Interviewer: What is the target, and where is its site?

Designer: It is a bacterial N-acetylglutamate synthase, and the site is a patch of strands and loops facing a 77-residue helical minibinder. All structures and effects here are computed predictions, not measurements.

Interviewer: The target sequence is: MRYNLDNKRFVTTHNESGLSSAHTIFHYFQEGDTIRGSYKGGEVKTGLLVGKQTAPNQIMLRFQCITQAGILMSGQSEGTIGQNDAGLLTLEFSWRWLDGDQSGGISHYVEIV

The starting binder is: GKEERLKNFEKALQDAKNSGNAGYIESVLYAHAVMAREDGEITEEDVIKAEKEVLKDQYSEEELDKMIEEVLKELNQ

This is the structural model for those sequences.
Amino acid sequence: MRYNLDNKRFVTTHNESGLSSAHTIFHYFQEGDTIRGSYKGGEVKTGLLVGKQTAPNQIMLRFQCITQAGILMSGQSEGTIGQNDAGLLTLEFSWRWLDGDQSGGISHYVEIV
Amino acid sequence: GKEERLKNFEKALQDAKNSGNAGYIESVLYAHAVMAREDGEITEEDVIKAEKEVLKDQYSEEELDKMIEEVLKELNQ
């Protein structure tokens, strides 16, 4: 099944610690295999992402943000698109900062309608 | 319409409730507050009422008021 993220919003299900992920809302757009989006809330003052759909259920992203403390950060992620029992889209990423200590982790998101 | 929108909000919150994940529940409460402020059809009061109905068997009224107050405090910053 080929997923489509156009005009979809996501929230974090909070499976790991990080910048205030509970209060961050992501908004994706998609045209063909090209993905773009924005996110904000919590520790994220403003954030942007671009990416590509590499398989029907797979995407890869580059993202950047300005934190509430005014720090510019950038990172990358790759992962899978799925659907939960309620029919909501899900995202599961392996991600890593490209700056600083280059730490990373696993994150999970669920569509909010 | 308003009824359909509230039904979607309740569906998302019910999914979060069923997960047992407090972080997911908080994420949904925050997102719904943001979306209510964007949506001319649903008021904040409508959203809060629906949230309390869905969560009343897991949280006390006082706990829910505190959770909602914290969400609104952050959104008002």
């Amino acid at each position: 099944m080929r997923y489509n993220l156009d005009n979809k919003r996501f929230v974090t299900t909070h499976n790991e610690s990080g910048l205030s992920s509970a209060h961050t809302i992501f908004h994706y757009f998609q045209e063909g295999d090209t993905i773009r989006g924005s996110y904000k809330g919590g520790e994220v003052k403003t954030g942007l992402l671009v990416g590509k759909q590499t398989a029907p259920n797979q995407i890869m992203l580059r993202f950047q943000c300005i934190t509430q403390a005014g720090i510019l950060m950038s990172g990358q992620s790759e992962g899978t698109i799925g659907q939960n029992d309620a029919g909501l889209l899900t995202l599961e990423f392996s991600w890593r900062w490209l700056d600083g200590d280059q730490s990373g982790g696993i994150s999970h998101y669920v569509e909010i309608v | 319409g308003k009824e359909e929108r509230l039904k979607n909000f309740e569906k998302a919150l019910q999914d979060a409730k069923n997960s047992g994940n407090a972080g997911y529940i908080e994420s949904v409460l925050y997102a719904h507050a943001v979306m209510a402020r964007e949506d001319g059809e649903i008021t904040e009061e409508d959203v809060i009422k629906a949230e309390k109905e869905v969560l009343k068997d897991q949280y006390s009224e006082e706990e829910l008021d505190k959770m909602i107050e914290e969400v609104l405090k952050e959104l008002n910053q």

Edits always name binder residues. The first round makes Lys11Leu, Tyr24Phe and Tyr30Phe, where the originals touch target Ala86, Thr13/Val110 and His23/Ile25, respectively. Would that mature affinity?

Designer: No, predicted affinity erodes sharply, and no reliable complex emerges. Losing polar groups may matter, but the edits' effects cannot be separated.

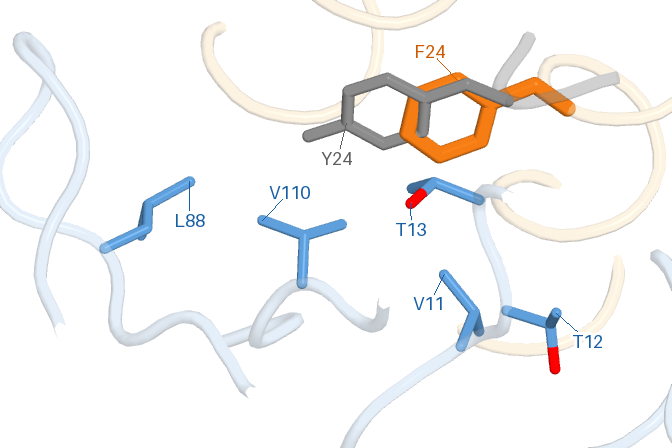
Tyr24Phe near target Thr13 and Val110, with the old side chain gray, the new one orange and target residues blue. In every panel, a dashed line is a polar contact in that particular model; the text follows the consensus of the predictions, so the two can differ.

Interviewer: Next come Gly23Lys, Tyr24Gln and His32Phe. Gly23 grazes target Thr12 and Ala22, Tyr24 covers Thr13 and Val110, and His32 meets Ile112. What is the expected effect?

Designer: Binding is expected to diminish greatly, with the binder's placement uncertain. Lysine may not fit where glycine sat.

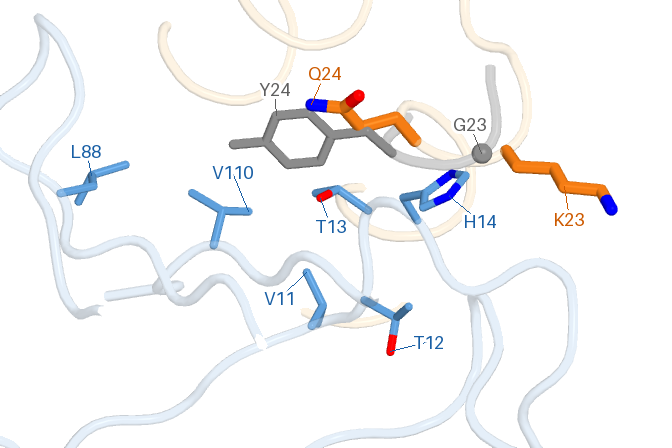
Tyr24Gln and Gly23Lys near target Thr12, Thr13 and Val110.

Interviewer: Classify His32Tyr alone, at that contact with target Ile112.

Designer: Enhancing, by prediction, so it becomes the baseline, the design later edits build on. Tyrosine keeps Ile112 and hydrogen-bonds to the target's Val113 backbone. Its longer reach plausibly outweighs losses elsewhere, including binder Glu38's salt bridge to target Arg9.

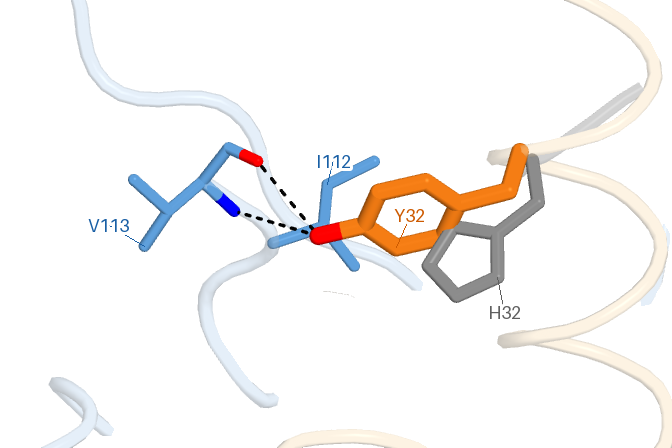
His32Tyr beside target Ile112 and Val113.

Interviewer: Categorise Glu51Tyr, in helix 3, where glutamate has no lasting target contact.

Designer: Affinity-reducing in the model. Tyrosine makes none either, yet binder Tyr32 loses both its contacts, suggesting an indirect shift.

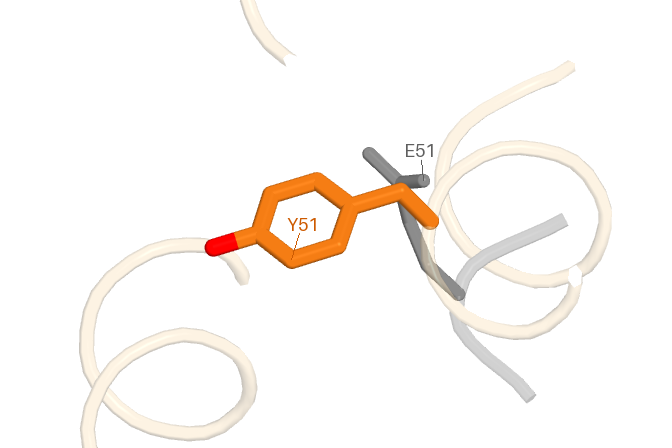
Glu51Tyr, with the old binder laid onto the new pose and no target residue nearby.

Interviewer: Glu70 only brushes target His23. Is Glu70Ser affinity-maturing?

Designer: No, predicted affinity stays about flat, and the baseline stands. Serine drops that marginal contact, which apparently contributes little.

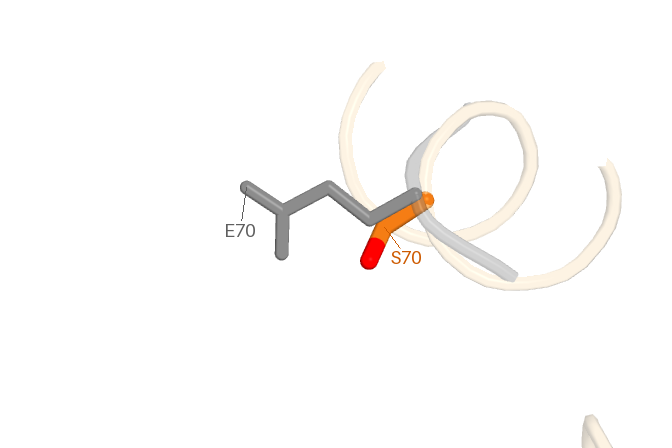
Glu70Ser, with no target residue close enough to draw.

Interviewer: What should Asp15Ser, Asn21Asp and Glu74Asp do? Asp15 hydrogen-bonds to target Asn84, Asn21 to the Thr13 backbone, and Glu74 rests against His23.

Designer: They are expected to diminish binding. Asp74 gains a hydrogen bond to His23, but the other two bonds vanish. Unlike asparagine, aspartate has no side-chain donor, which may explain the loss at Thr13.

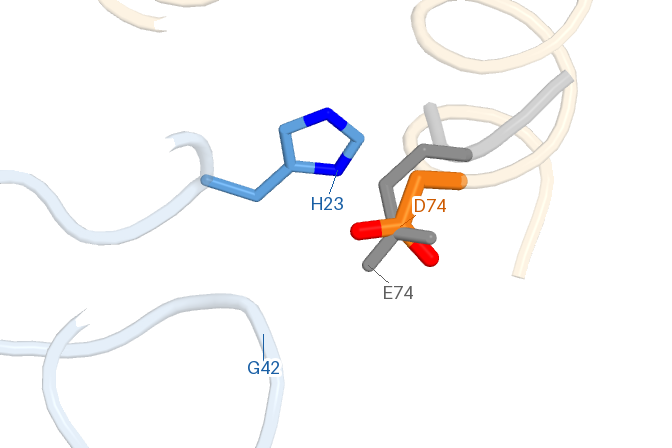
Glu74Asp beside target His23 and Gly42.

Interviewer: Classify Tyr24Ile, Ser27His and Glu70Thr. Tyr24 covers target Thr13 and Val110, Ser27 sits against Val11 and Ala22 while bonding to Thr12's backbone, and Glu70 skims His23.

Designer: Strongly detrimental in the prediction, with no dependable docking. Histidine may be too bulky for serine's place, though the other edits could contribute.

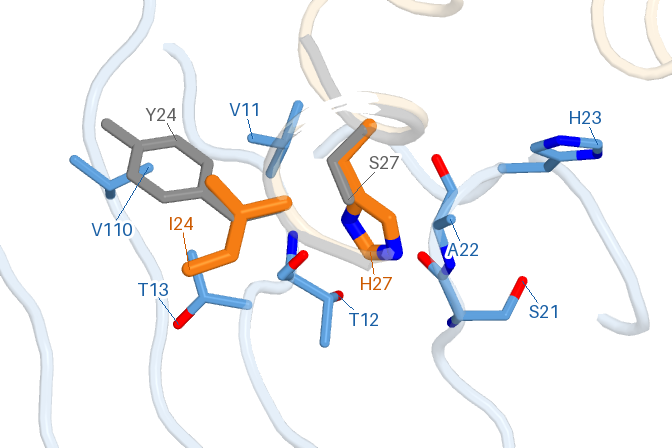
Ser27His and Tyr24Ile laid onto the earlier pose, near target Val11, Thr13 and Ala22.

Interviewer: Glu74Lys reverses a charge lying against target His23. Which category?

Designer: Affinity-neutral as modelled, so it is not kept. Lysine also leans on His23, suggesting that this packing tolerates either charge.

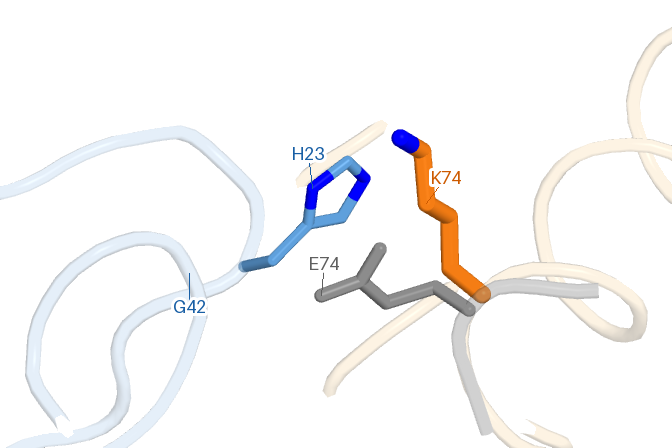
Glu74Lys beside target His23 and Gly42.

Interviewer: Would Asp15Ser, Ser27Ala and Glu44Asp mature affinity? Asp15 contacts target Asn84 and Ala86, Ser27 contacts Val11, Thr12 and Ala22, and Glu44 has no regular partner.

Designer: Yes, predicted affinity matures, and all three join the baseline. Ser15 and Ala27 give up hydrogen bonds, while binder Glu74 regains one to target His23. Alanine still fits against Val11 and Ala22 and may suit those nonpolar neighbours, although its contribution is not isolated.

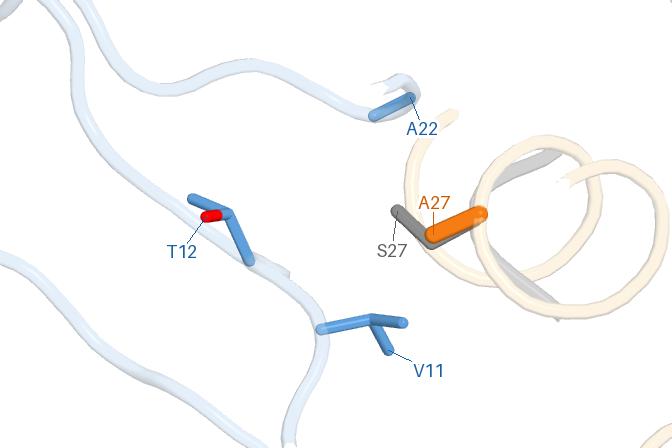
Ser27Ala among target Val11, Thr12 and Ala22.

Interviewer: What is expected of Ala33Ile, Met35Leu and Lys52Arg? Only Met35 reaches the target, grazing Arg9, Ile112 and Val113.

Designer: Much weaker predicted binding. Leu35 settles against Arg9, but binder Tyr30 and Tyr32 lose hydrogen bonds to the target backbone. The bulkier Ile33, without a target partner, may displace helix 2.

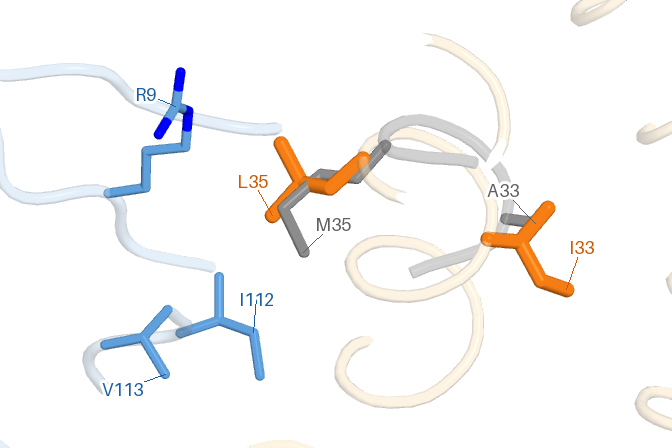
Met35Leu and Ala33Ile, with target Arg9, Ile112 and Val113.

Interviewer: Classify Tyr30Phe, Ala33Ile and Glu74Met. Tyr30 and Glu74 hydrogen-bond to target His23, Glu74 also to Gly42's backbone, and Ala33 lies off the interface.

Designer: Predicted to be heavily detrimental. Phe30 and Met74 preserve the packing but lack the oxygens for those bonds. Ala33Ile has now appeared in two large losses, so it is also suspect.

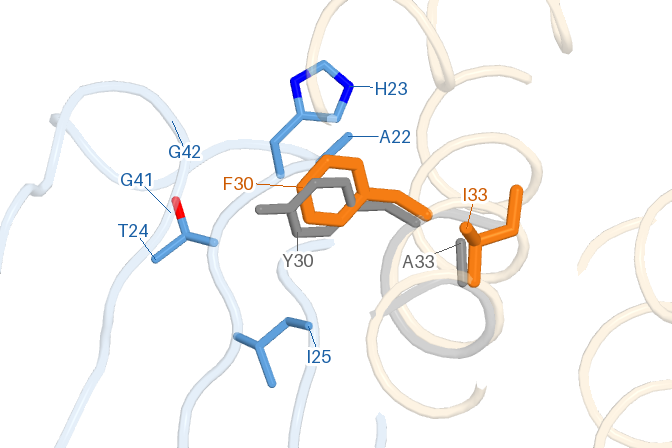
Tyr30Phe and Ala33Ile, with target His23 and Ile25.

Interviewer: Categorise Phe9Leu, Met35Leu and Glu70Ser. Again only Met35 touches the target, lightly, around Arg9.

Designer: Affinity-enhancing in the model, giving a new baseline. Leu35 lies against Arg9, and binder Glu38 recovers its salt bridge there. That may explain the gain, but Leu9, which like Ser70 stays off the target, could help by adjusting the fold.

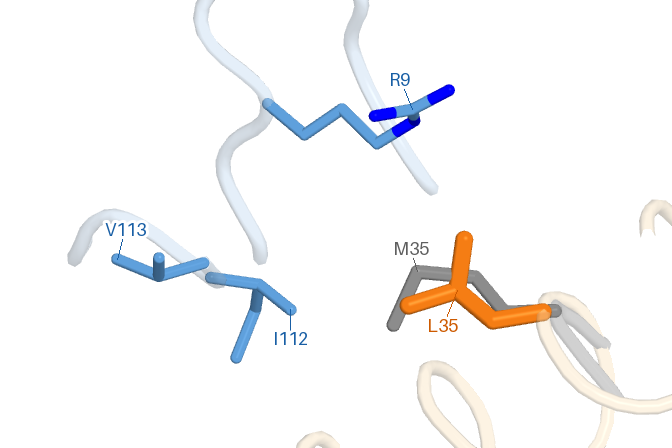
Met35Leu beside target Arg9, Ile112 and Val113.

Interviewer: Do Asn8Phe, Tyr30Gln and Val71Leu mature affinity? Asn8 bonds to the target's Val113 backbone, Tyr30 spans target His23 and Ile25, and Val71 brushes His23.

Designer: No, computed affinity erodes severely, leaving no trustworthy arrangement. Removing both a hydrogen-bonding amide and a broad ring may undermine two parts of the interface.

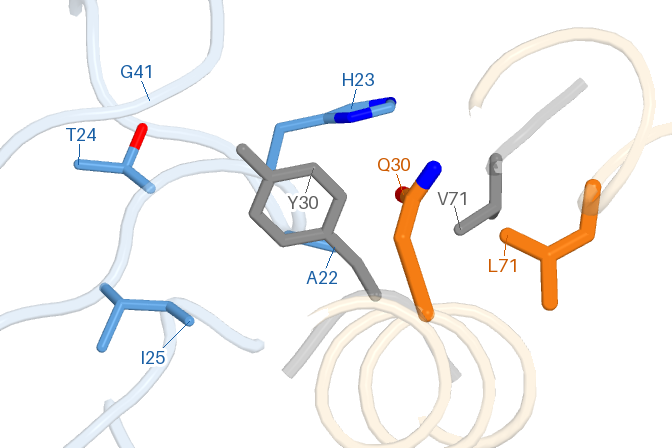
Tyr30Gln and Val71Leu near target His23 and Ile25.

Interviewer: What about Gly20Lys, Ile25Ala and Lys52Arg? None of these binder positions consistently touches the target.

Designer: They are expected to enhance binding, and they enter the baseline. The new residues stay off the target too, so their contacts don't explain it. Elsewhere, binder Lys11, Ser15 and Val71 engage target Leu88, Asn84 and His23, respectively, while the Arg9 salt bridge goes. Perhaps the helices settle differently.

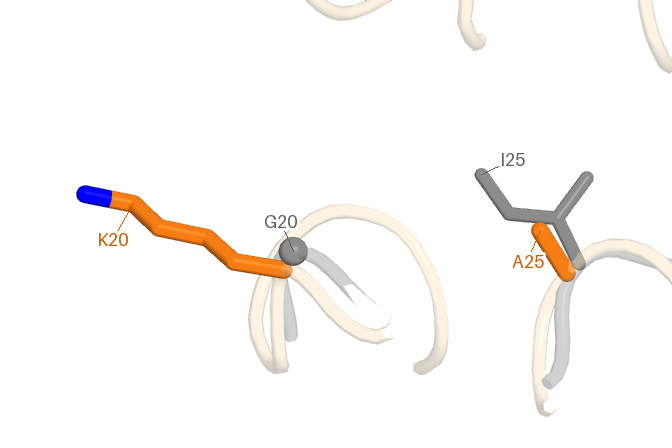
Gly20Lys and Ile25Ala, with no target residue close enough to draw.

Interviewer: Classify Tyr24Glu, Val34Asp and Glu74Asp. The originals meet target Thr13/Val110, Ile25 and His23/Gly42, respectively.

Designer: Neutral by prediction, so the baseline holds. The acids keep the packing, though the Gly42 bond goes and binder Asn18 bonds to target Asp85. A ring at position 24 seems dispensable in this combination.

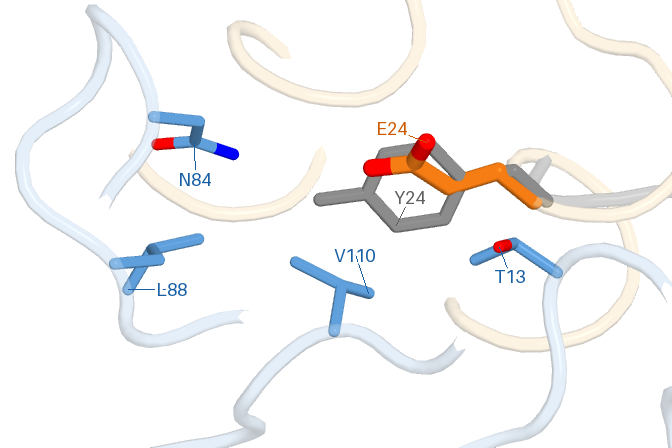
Tyr24Glu near target Thr13 and Val110.

Interviewer: Categorise Asn21Gln, Tyr32His and Glu74Phe. The originals bond to the target backbone at Thr13, Val113 and Gly42, respectively.

Designer: Strongly affinity-reducing as modelled, with no credible binding geometry. Disturbing three backbone anchors together is probably too much.

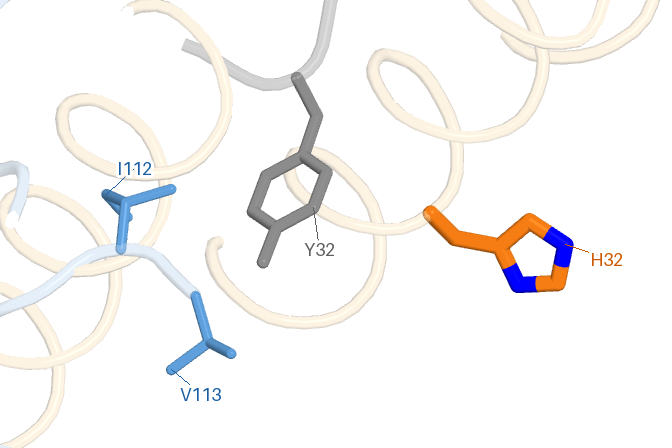
Tyr32His laid onto the earlier pose, beside target Ile112 and Val113.

Interviewer: Are Asn8Asp, Tyr32Phe and Leu35Val affinity-maturing? Asn8 rests on target Val113, Tyr32 bonds to its backbone, and Leu35 now just skims Arg9 and Ile112.

Designer: No, predicted affinity falls steeply. Phe32 and Val35 both touch Val113, but Asp8 nearly loses it and the hydrogen bond disappears. Packing may be a poor substitute for tyrosine's hydroxyl.

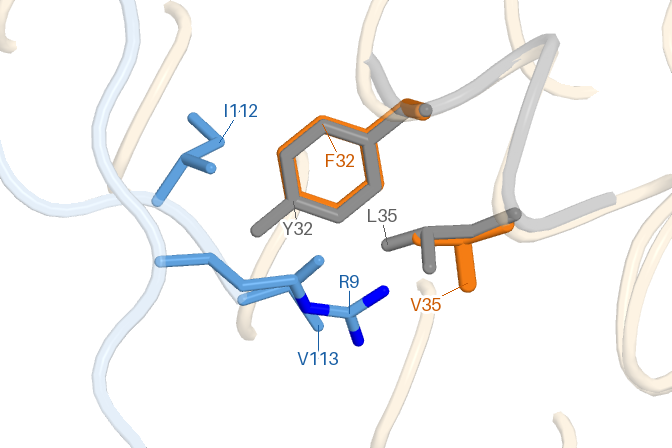
Tyr32Phe and Leu35Val near target Arg9, Ile112 and Val113.

Interviewer: What is expected from Tyr24Trp, Tyr32Phe and Val34Ile? The originals contact target Thr13/Val110, Ile112/Val113 and Ile25, respectively.

Designer: Binding is expected to diminish greatly. All three retain their packing, but the Val113 bond disappears again. Binder Ser15 and Ala31 also lose contacts with target Asn84 and Ile25, so added bulk may share the blame.

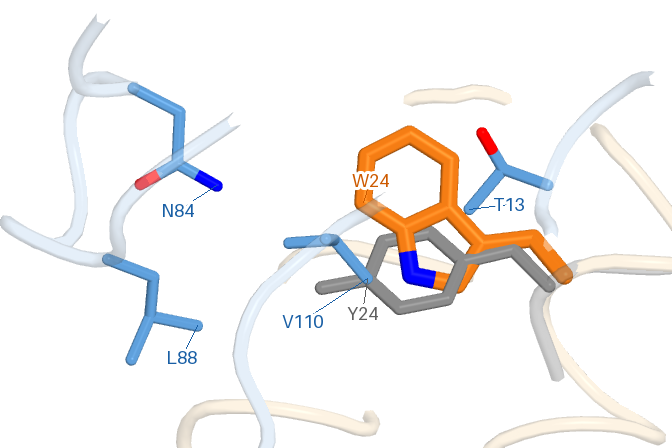
Tyr24Trp near target Thr13, Asn84, Leu88 and Val110.

Interviewer: Which design is best overall?

Designer: The one carrying Phe9Leu, Asp15Ser, Gly20Lys, Ile25Ala, Ser27Ala, His32Tyr, Met35Leu, Glu44Asp, Lys52Arg and Glu70Ser. It is predicted to be far better than the start, with a confidently modelled interface.

Its sequence is: GKEERLKNLEKALQSAKNSKNAGYAEAVLYAYAVLAREDGEITDEDVIKAEREVLKDQYSEEELDKMIESVLKELNQ

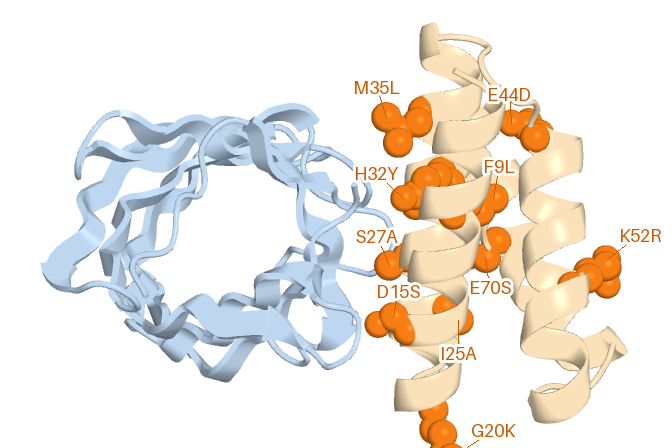
The final complex, with the target pale blue, the binder pale orange and side chains changed from the start as orange spheres.

Interviewer: So what does this target want from a binder?

Designer: The predictions favor helix 2 lying across a largely nonpolar surface: small Ala27 against target Val11 and Ala22, Tyr30, Ala31 and Val34 around target Ile25, and Tyr24 over target Thr13 and Val110. The clearest single preference is tyrosine at 32, with a ring for target Ile112 and a hydroxyl for the Val113 backbone.

Around that core, they favor hydrogen-bonding residues: binder Lys11, Ser15 and Asn21 for target Ala86, Asn84 and Thr13, and binder Glu26 and Glu74 for target His23, though position 74 tolerates some change.

They disfavor tyrosine at binder position 51. Less certainly, because the edits come in groups, they argue against adding bulk at 23, 27 or 33, replacing Asn8 or Asn21, and removing the hydroxyls of Tyr30 or Tyr32.